The starting design was a 94-residue helical minibinder that laid two helices against the protein component of ribonuclease P from a Parachlamydiaceae bacterium. All structures and outcomes here were computed, so each change in binding is a prediction rather than a measurement.

Target: MIFSFPKAVRLRSRRDYKRMAKHFSRHEGNFLIIDEKISRLPEIRLGITVTKRFGDAHHRNRLKRIVREAFRLCYADLRKGIDINVRPLVKARLATVLEIQSELKKFFGS

Starting binder: DDEEEQELLELILNAMKRVLSPMIDEYNERLAARMDEIAERGLSPEETERARREVLEEMRGQREQVMQYAEEYERFEEEVERREREAAERRAQQ

Co-folded model of the target and the binder:
């Protein structure tokens, strides 16, 4: 079984991110703050917002990779029909892929 | 004077980050080095997993210390964001 992260499950445009900023349900976890909005698509789509305060580009990119990996590994177990934007907290730099998976399933497990 | 306050708060956040970021890097680098040492031993899968668990246990105190400081940083960052929102609301009412 191959778990990939295709473009169809990513929030990609600036318009998509702006829509999230205005109308969302917020979930606050130990490592992540996640904004959720109902989507017209039959999928769950992932956006990741990491502020400059988080760290330099290397640290931000590493965390994005960990979040994408966690999302990919548990995609089948997550509720569909929503867009989520993940805002990692600074302490997420210490988090494992499994810990990130656990939070995603906590909020969106089906 | 909201602008002056925000500049000061950002300076404090940056100072806290200058302490926190090396703490995180040191922990992650030490953990990675210990895991690499285990991988080079040629142990069985069971022995490898046990050795990895022992390293995590040994480093638990360091992880908790870094997590605690990271949590303090996050609480301060949330307060800064709250003050930014309140200042923006005051400007919108003018």
């Amino acid at each position: 079984m191959i778990f990939s992260f295709p473009k169809a499950v990513r929030l990609r445009s600036r318009r998509d991110y702006k829509r999230m900023a205005k109308h969302f349900s917020r979930h606050e976890g130990n490592f992540l703050i996640i904004d959720e909005k109902i989507s017209r698509l039959p999928e769950i789509r992932l956006g990741i917002t990491v502020t400059k305060r988080f760290g330099d580009a290397h640290h931000r990119n590493r965390l994005k990779r960990i979040v994408r990996e966690a999302f990919r590994l548990c995609y089948a177990d997550l509720r569909k029909g929503i867009d989520i934007n993940v805002r990692p907290l600074v302490k997420a730099r210490l988090a494992t892929v499994l810990e990130i998976q656990s939070e995603l399933k906590k909020f969106f497990g089906s | 004077d909201d602008e002056e306050e925000q500049e000061l708060l950002e300076l404090i956040l940056n100072a806290m980050k200058r302490v926190l970021s090396p703490m995180i890097d040191e922990y992650n680098e030490r953990l990675a080095a210990r895991m690499d040492e285990i991988a080079e031993r040629g142990l069985s899968p069971e022995e490898t997993e046990r050795a990895r668990r022992e390293v995590l246990e040994e480093m638990r105190g360091q992880r908790e210390q870094v997590m605690q400081y990271a949590e303090e940083y996050e609480r301060f960052e949330e307060e800064v964001e709250r003050r930014e929102r309140e200042a923006a609301e005051r400007r919108a009412q003018q």

The binder's first helix met target His59 and Arg93 through Asp25, while its second ran along the target's Leu89, Val90, Lys91 and Leu94. Glutamates from both helices paired with target Arg53. Each design below made replacements in the incumbent, the best binder up to that point, and was compared with it.

## Design 1: positions 24, 71 and 77

Isoleucine 24 to aspartate, glutamate 71 to aspartate and glutamate 77 to serine were together strongly disfavored by the calculation. No reliable binding arrangement emerged. Ile24 had rested against target Arg93, while Glu71 and Glu77 had formed salt bridges with target Lys91 and Arg53. Lost hydrophobic surface, shorter reach and lost charge could all have contributed.

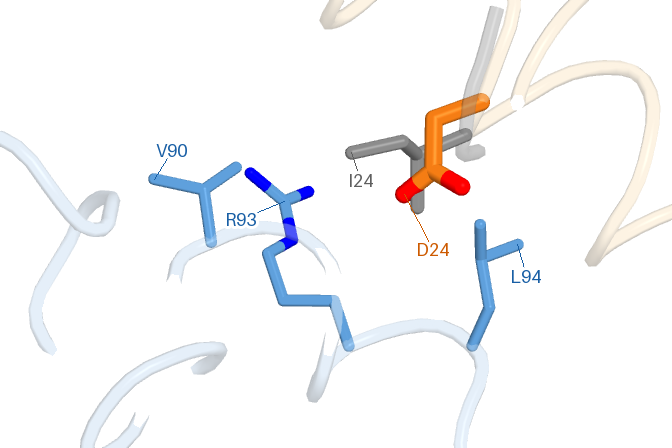
Isoleucine 24 to aspartate, overlaid on the earlier pose near Val90, Arg93 and Leu94, with the old side chain gray, the new one orange and target residues blue. Only one of the repeated predictions is pictured each time, with dashes for its possible hydrogen bonds; only those that persist from model to model count as bonds in the text.

## Design 2: position 66

Valine 66 to alanine was predicted to be advantageous, and this design became the incumbent. Both side chains touched target Leu94, so the contacts did not explain the gain. Alanine suits a helix better than beta-branched valine, which may have helped.

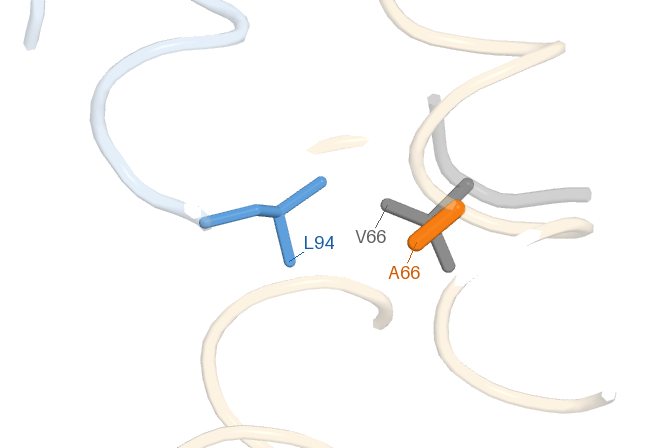
Valine 66 to alanine beside target Leu94.

## Design 3: position 25

Changing aspartate 25 to tyrosine was predicted to be severely damaging. The aspartate had hydrogen-bonded to target His59 and formed a salt bridge with Arg93, whereas tyrosine found no lasting partner. Binder Ser21 and Asn28 also lost their hydrogen bonds to Arg93, and Glu10 its pairing with target Arg53, suggesting that the disturbance spread along the helix.

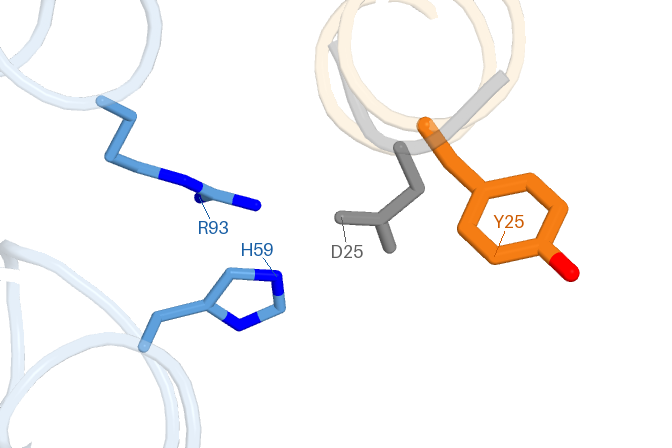
Aspartate 25 to tyrosine near target His59 and Arg93.

## Design 4: position 25

The calculation strongly disfavored aspartate 25 to leucine. Leucine kept none of the aspartate's contacts, and hydrogen bonds from binder Ser21 to target Arg93 and from binder Glu74 to the target's Lys91 backbone disappeared. Since leucine is smaller than tyrosine, the shared problem was probably the missing carboxylate more than bulk.

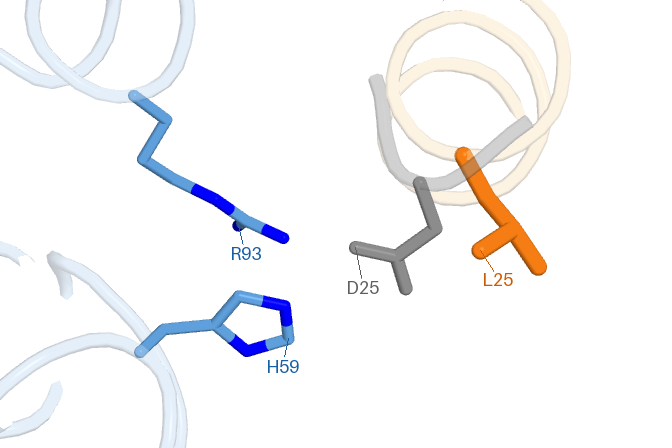
Aspartate 25 to leucine near target His59 and Arg93.

## Design 5: positions 74 and 81

Glutamate 74 to aspartate with glutamate 81 to aspartate was favored by the calculation, and both were carried forward. Like the glutamate, Asp74 lay against target Leu89 and Val90 and hydrogen-bonded to the backbone of Val90 and Lys91. Asp81 gained a salt bridge with target Arg53, where Glu81 had lacked a stable partner. That bridge was a plausible cause, though neither replacement was tested alone.

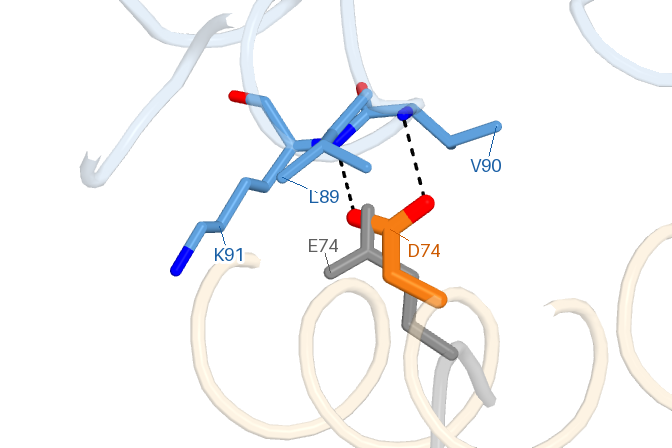
Glutamate 74 to aspartate beside target Leu89, Val90 and Lys91.

## Design 6: position 14

Asparagine 14 to glutamate was predicted to be tolerated, with no real gain, and was not kept. Neither side chain engaged the target, so the added charge apparently had nothing to pair with.

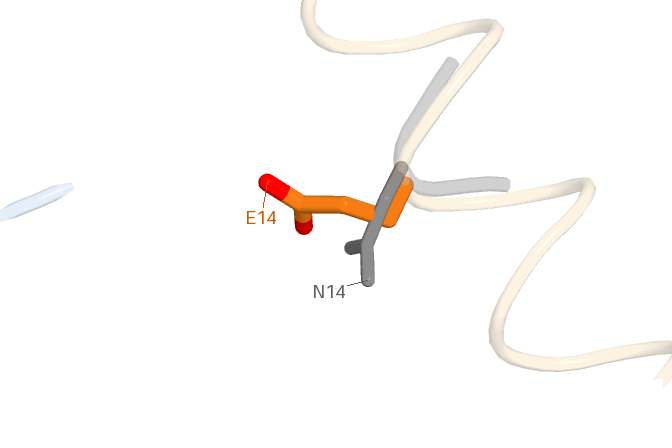
Asparagine 14 to glutamate, with no target residue close enough to draw.

## Design 7: position 26

Glutamate 26 to alanine was neutral in the calculation, and the incumbent stayed. Although next to binder Asp25, this position made no persistent target contact with either residue. Neighbors in a helix point in different directions.

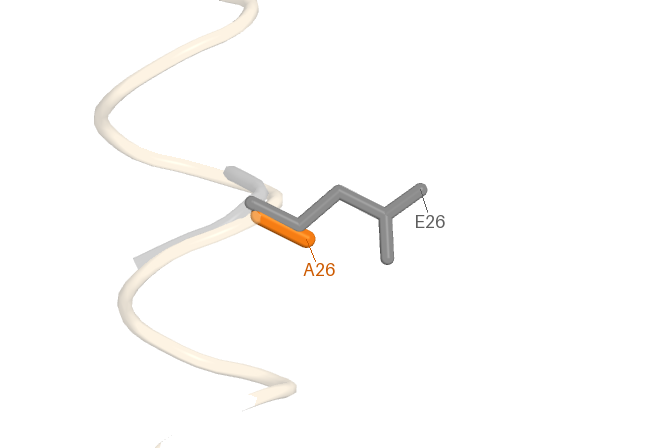
Glutamate 26 to alanine, with no target residue nearby.

## Design 8: positions 27 and 73

Tyrosine 27 to methionine plus tyrosine 73 to tryptophan was predicted to be highly damaging. The new residues still touched the same target partners, Leu94 and Val90 respectively. Elsewhere, binder Asp25 gained packing with target His59, and Ala70 with Val90. However, binder Leu13 and Lys17 lost contacts the incumbent had made with target Arg53, and Ile24 left Arg93. The altered shapes may have shifted the first helix.

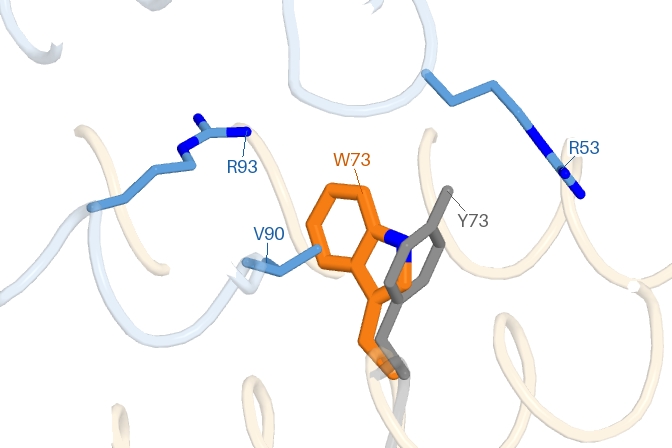
Tyrosine 73 to tryptophan near target Arg53, Val90 and Arg93.

## Design 9: position 70

Alanine 70 to histidine was heavily disfavored by the calculation, leaving no trustworthy model of the complex. Alanine's methyl group had sat against target Lys91, and there was probably too little room for a ring.

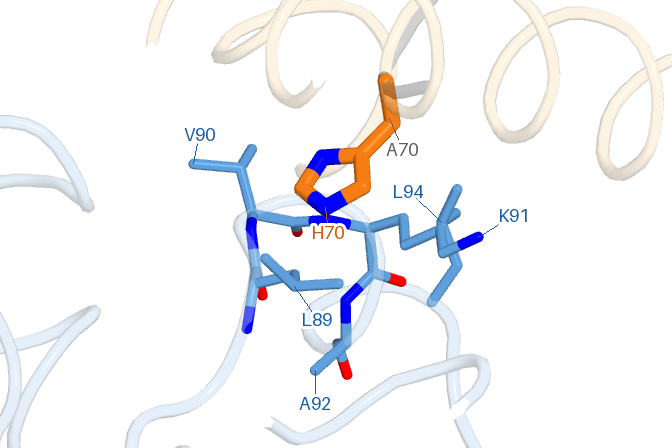
Alanine 70 to histidine, overlaid on the earlier pose near target Val90, Lys91 and Leu94.

## Design 10: positions 14, 17 and 37

Asparagine 14 to glutamate, lysine 17 to methionine and glutamate 37 to alanine were jointly predicted to be advantageous, and all entered the incumbent. Lys17 had hydrogen-bonded to the backbone of target Arg53. Met17 instead lay against target Val90, and binder Asp25 added packing with target His59. Positions 14 and 37 stayed out of contact. Methionine was the likeliest contributor, offering hydrophobic surface and removing a positive charge near a basic patch, but it was not tested alone.

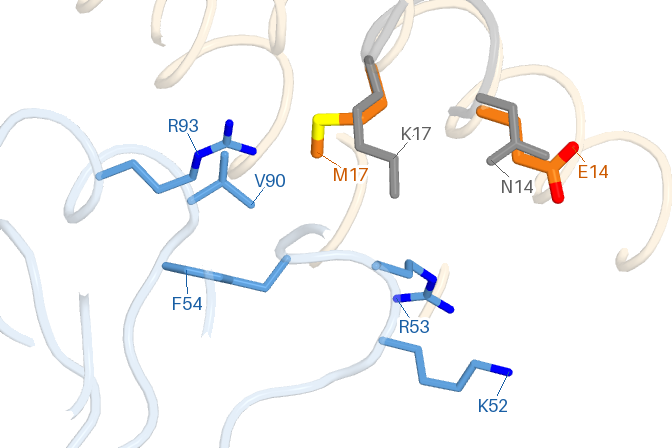
Lysine 17 to methionine and asparagine 14 to glutamate, with target Arg53, Phe54, Val90 and Arg93.

## Design 11: positions 25 and 77

The calculation disfavored aspartate 25 to asparagine combined with glutamate 77 to aspartate. Asn25 hydrogen-bonded to target Arg93 but gave up the salt bridge and all contact with His59. Asp77 kept its bridge to target Arg53 without the glutamate's packing, and binder Met17 picked up target Phe54. The loss fitted a need for charge at position 25, although Asp77 could have shared the blame.

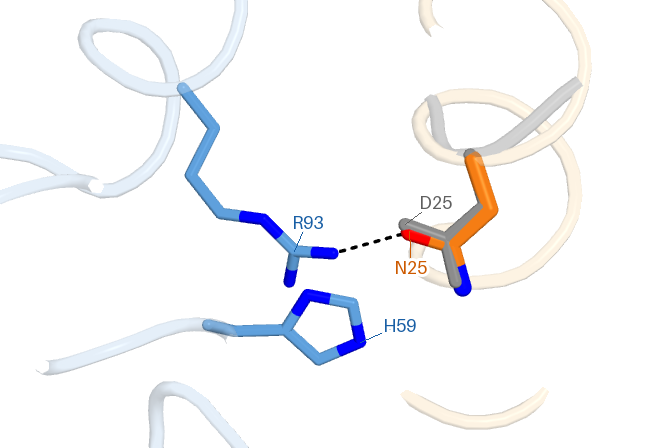
Aspartate 25 to asparagine near target His59 and Arg93.

## Design 12: positions 70 and 74

Alanine 70 to glutamine with aspartate 74 to tryptophan was predicted to be very damaging. The binder could no longer be placed with confidence. Glutamine may have crowded target Lys91, and tryptophan could not accept the hydrogen bonds that Asp74 had taken from the target backbone. Either might have sufficed.

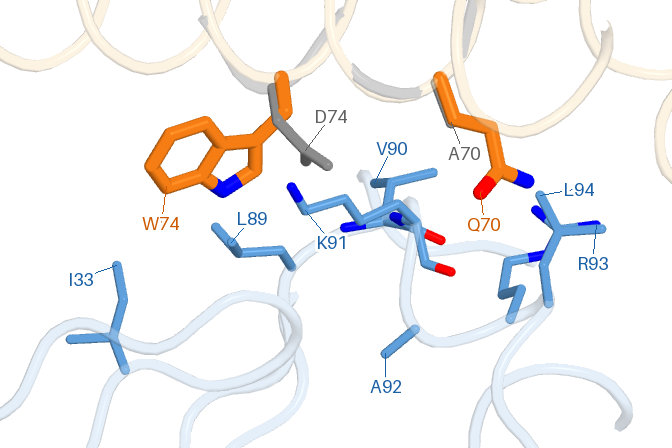
Aspartate 74 to tryptophan and alanine 70 to glutamine, overlaid on the earlier pose near target Leu89, Val90 and Lys91.

## Design 13: positions 38 and 62

Isoleucine 38 to valine and glutamine 62 to methionine left predicted binding essentially unchanged and were not retained. Neither position held the target before or after, which probably explained the indifference.

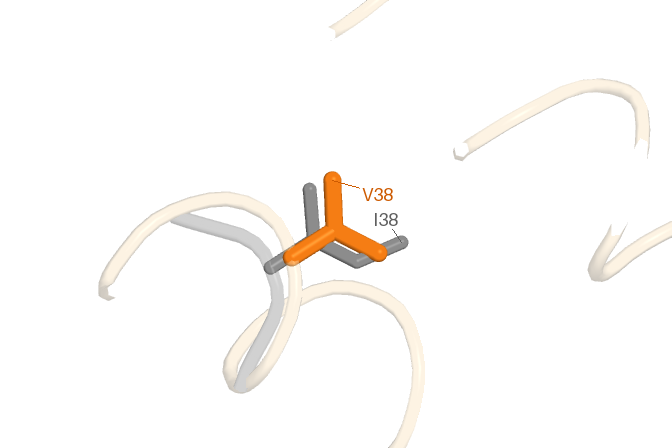
Isoleucine 38 to valine, with no target residue in range.

## Design 14: positions 10 and 63

Glutamate 10 to tyrosine together with arginine 63 to isoleucine was disfavored by the calculation. Tyr10 only grazed target Arg53, which the glutamate had held in a salt bridge. Ile63 lost the arginine's bridge to target Glu99 and its hydrogen bond to the Leu94 backbone. Binder Leu13 and Met67 also left target Arg53 and Phe31, respectively, so the cost may have been spread over both ends of the interface.

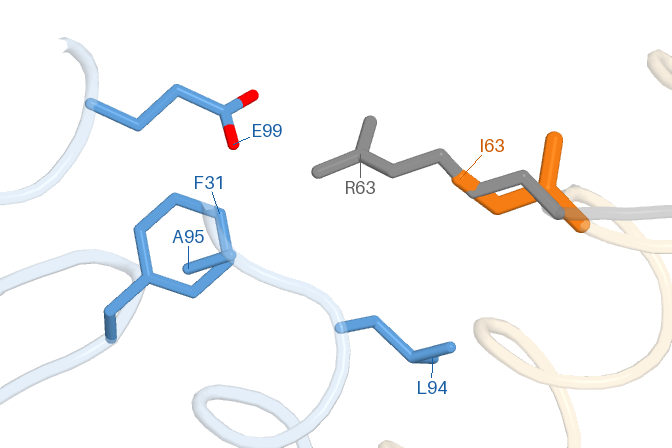
Arginine 63 to isoleucine near target Phe31, Leu94 and Glu99.

## Design 15: positions 10, 70 and 80

Glutamate 10 to tyrosine, alanine 70 to arginine and valine 80 to leucine were predicted to be severely damaging as a set. The binder adopted a different pose, with Arg70 reaching target Leu94 and Glu99 instead of Lys91. Tyr10 lost the salt bridge to target Arg53, and Leu80 lost valine's faint contact with it. Arginine probably could not fit alanine's space, and its new bonds evidently did not make up for the rearrangement.

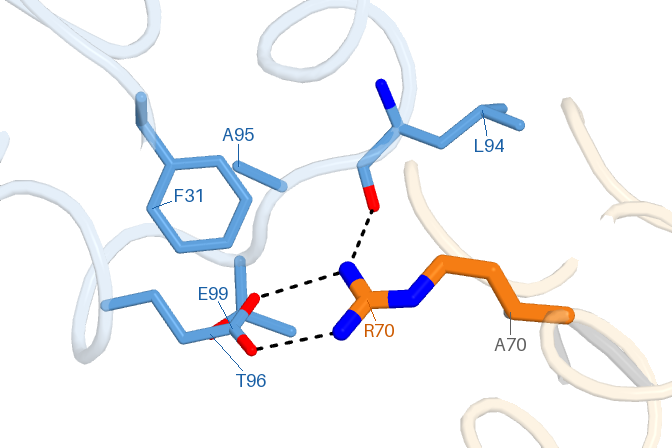
Alanine 70 to arginine near target Phe31, Leu94 and Glu99, with the old binder overlaid on the new pose.

## Design 16: positions 10 and 24

The calculation strongly disfavored glutamate 10 to glutamine with isoleucine 24 to proline, and gave no dependable pose. Glutamine removed a charge that had paired with target Arg53. Proline probably distorted the helix where Ile24 had nestled against target Arg93 and Leu94, though the two effects could not be separated.

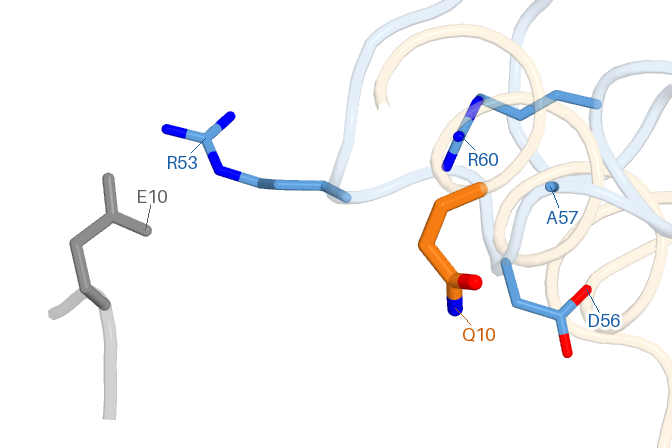
Glutamate 10 to glutamine, overlaid on the earlier pose near target Arg53, Asp56 and Arg60.

## Design 17: positions 63 and 77

Arginine 63 to phenylalanine with glutamate 77 to aspartate was predicted to be tolerated, without displacing the incumbent. Phe63 merely brushed target Leu94 and lost the bridge to Glu99, while binder Met67 left target Phe31. Asp77 retained both packing and charge pairing with target Arg53, whose backbone gained a hydrogen bond from binder Tyr73. Arg63 thus appeared replaceable in this setting, and the loss in design 11 more likely came from Asn25.

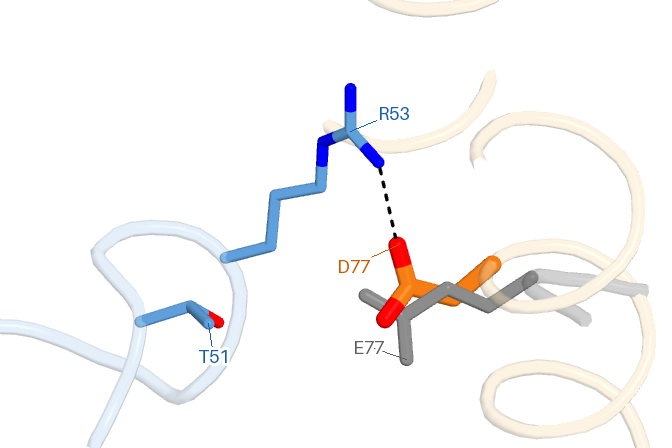
Glutamate 77 to aspartate beside target Thr51 and Arg53.

## Design 18: positions 80 and 85

Valine 80 to threonine plus arginine 85 to alanine was neutral in the calculation and was not adopted. Only a marginal contact between Val80 and target Arg53 vanished, and position 85 engaged the target in neither form.

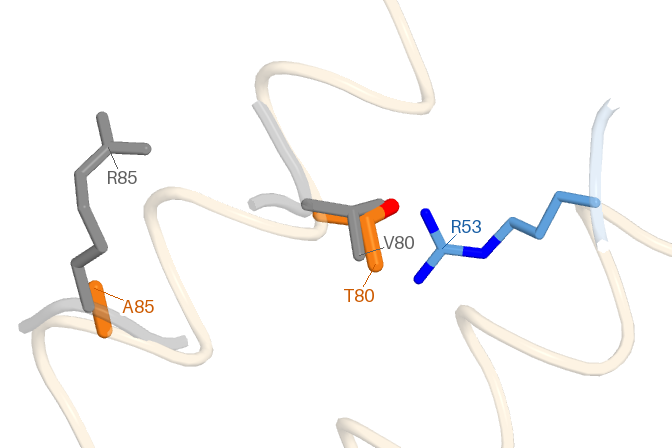
Valine 80 to threonine and arginine 85 to alanine, with target Arg53.

## Design 19: positions 27 and 63

Tyrosine 27 to valine with arginine 63 to glutamate was predicted to be highly damaging, and no convincing complex formed. Valine probably fell short of target Leu94, which tyrosine had covered. Glu63 would also have faced target Glu99 with a like charge, turning attraction into repulsion.

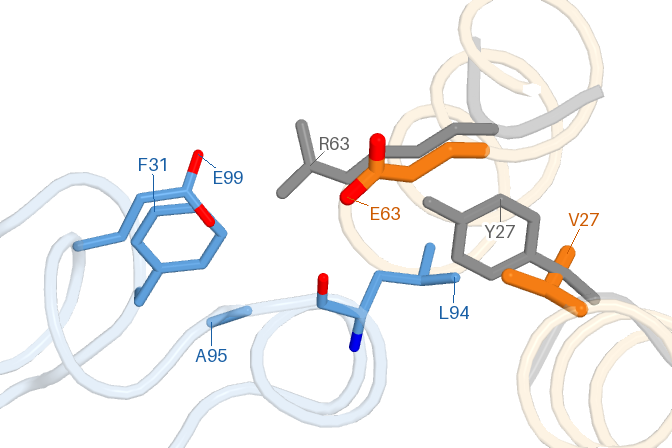
Arginine 63 to glutamate and tyrosine 27 to valine, overlaid on the earlier pose near target Leu94 and Glu99.

## What the predictions favored

The best binder was design 10, strongly favored over the start by the calculation and with a confidently modelled interface. It carried Glu14, Met17, Ala37, Ala66, Asp74 and Asp81.

Final binder: DDEEEQELLELILEAMMRVLSPMIDEYNERLAARMDAIAERGLSPEETERARREVLEEMRGQREQAMQYAEEYDRFEEEVDRREREAAERRAQQ

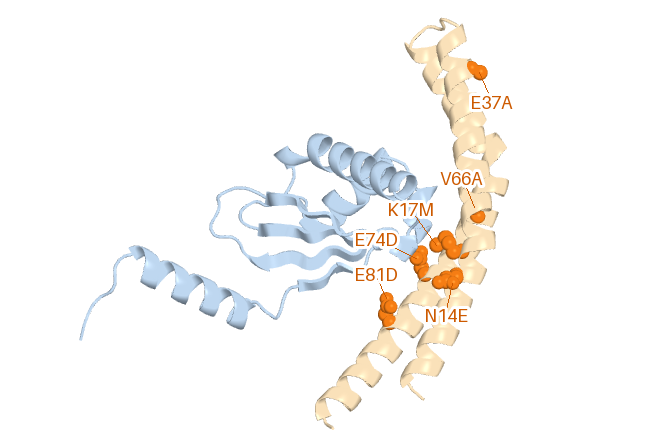
The final complex, with the target pale blue, the binder pale orange and side chains that differ from the start as orange spheres.

The predictions favored a binder that met the target's basic residues with carboxylates. The clearest case was Asp25, between target His59 and Arg93 and supported by binder Ser21 and Asn28. Acids at binder positions 10, 77 and 81 surrounded target Arg53, and Glu71 paired with target Lys91. At binder position 74, either acid could bond to the target backbone, with aspartate present in the best design.

Around target Val90, Lys91 and Leu94, the favored binder offered a close hydrophobic fit from Met17, Ile24, Tyr27, Met67 and Tyr73, with small alanines at 66 and 70. Evidence for several of these came only from combined replacements or modelled contacts.

The calculations argued against removing the charge at binder position 25 or enlarging position 70. Less directly, they warned against proline or aspartate at 24, tryptophan at 74, changes to the two tyrosines and an acid at 63 facing target Glu99. One similar pairing of like charges, binder Glu78 near target Glu28, remained untested.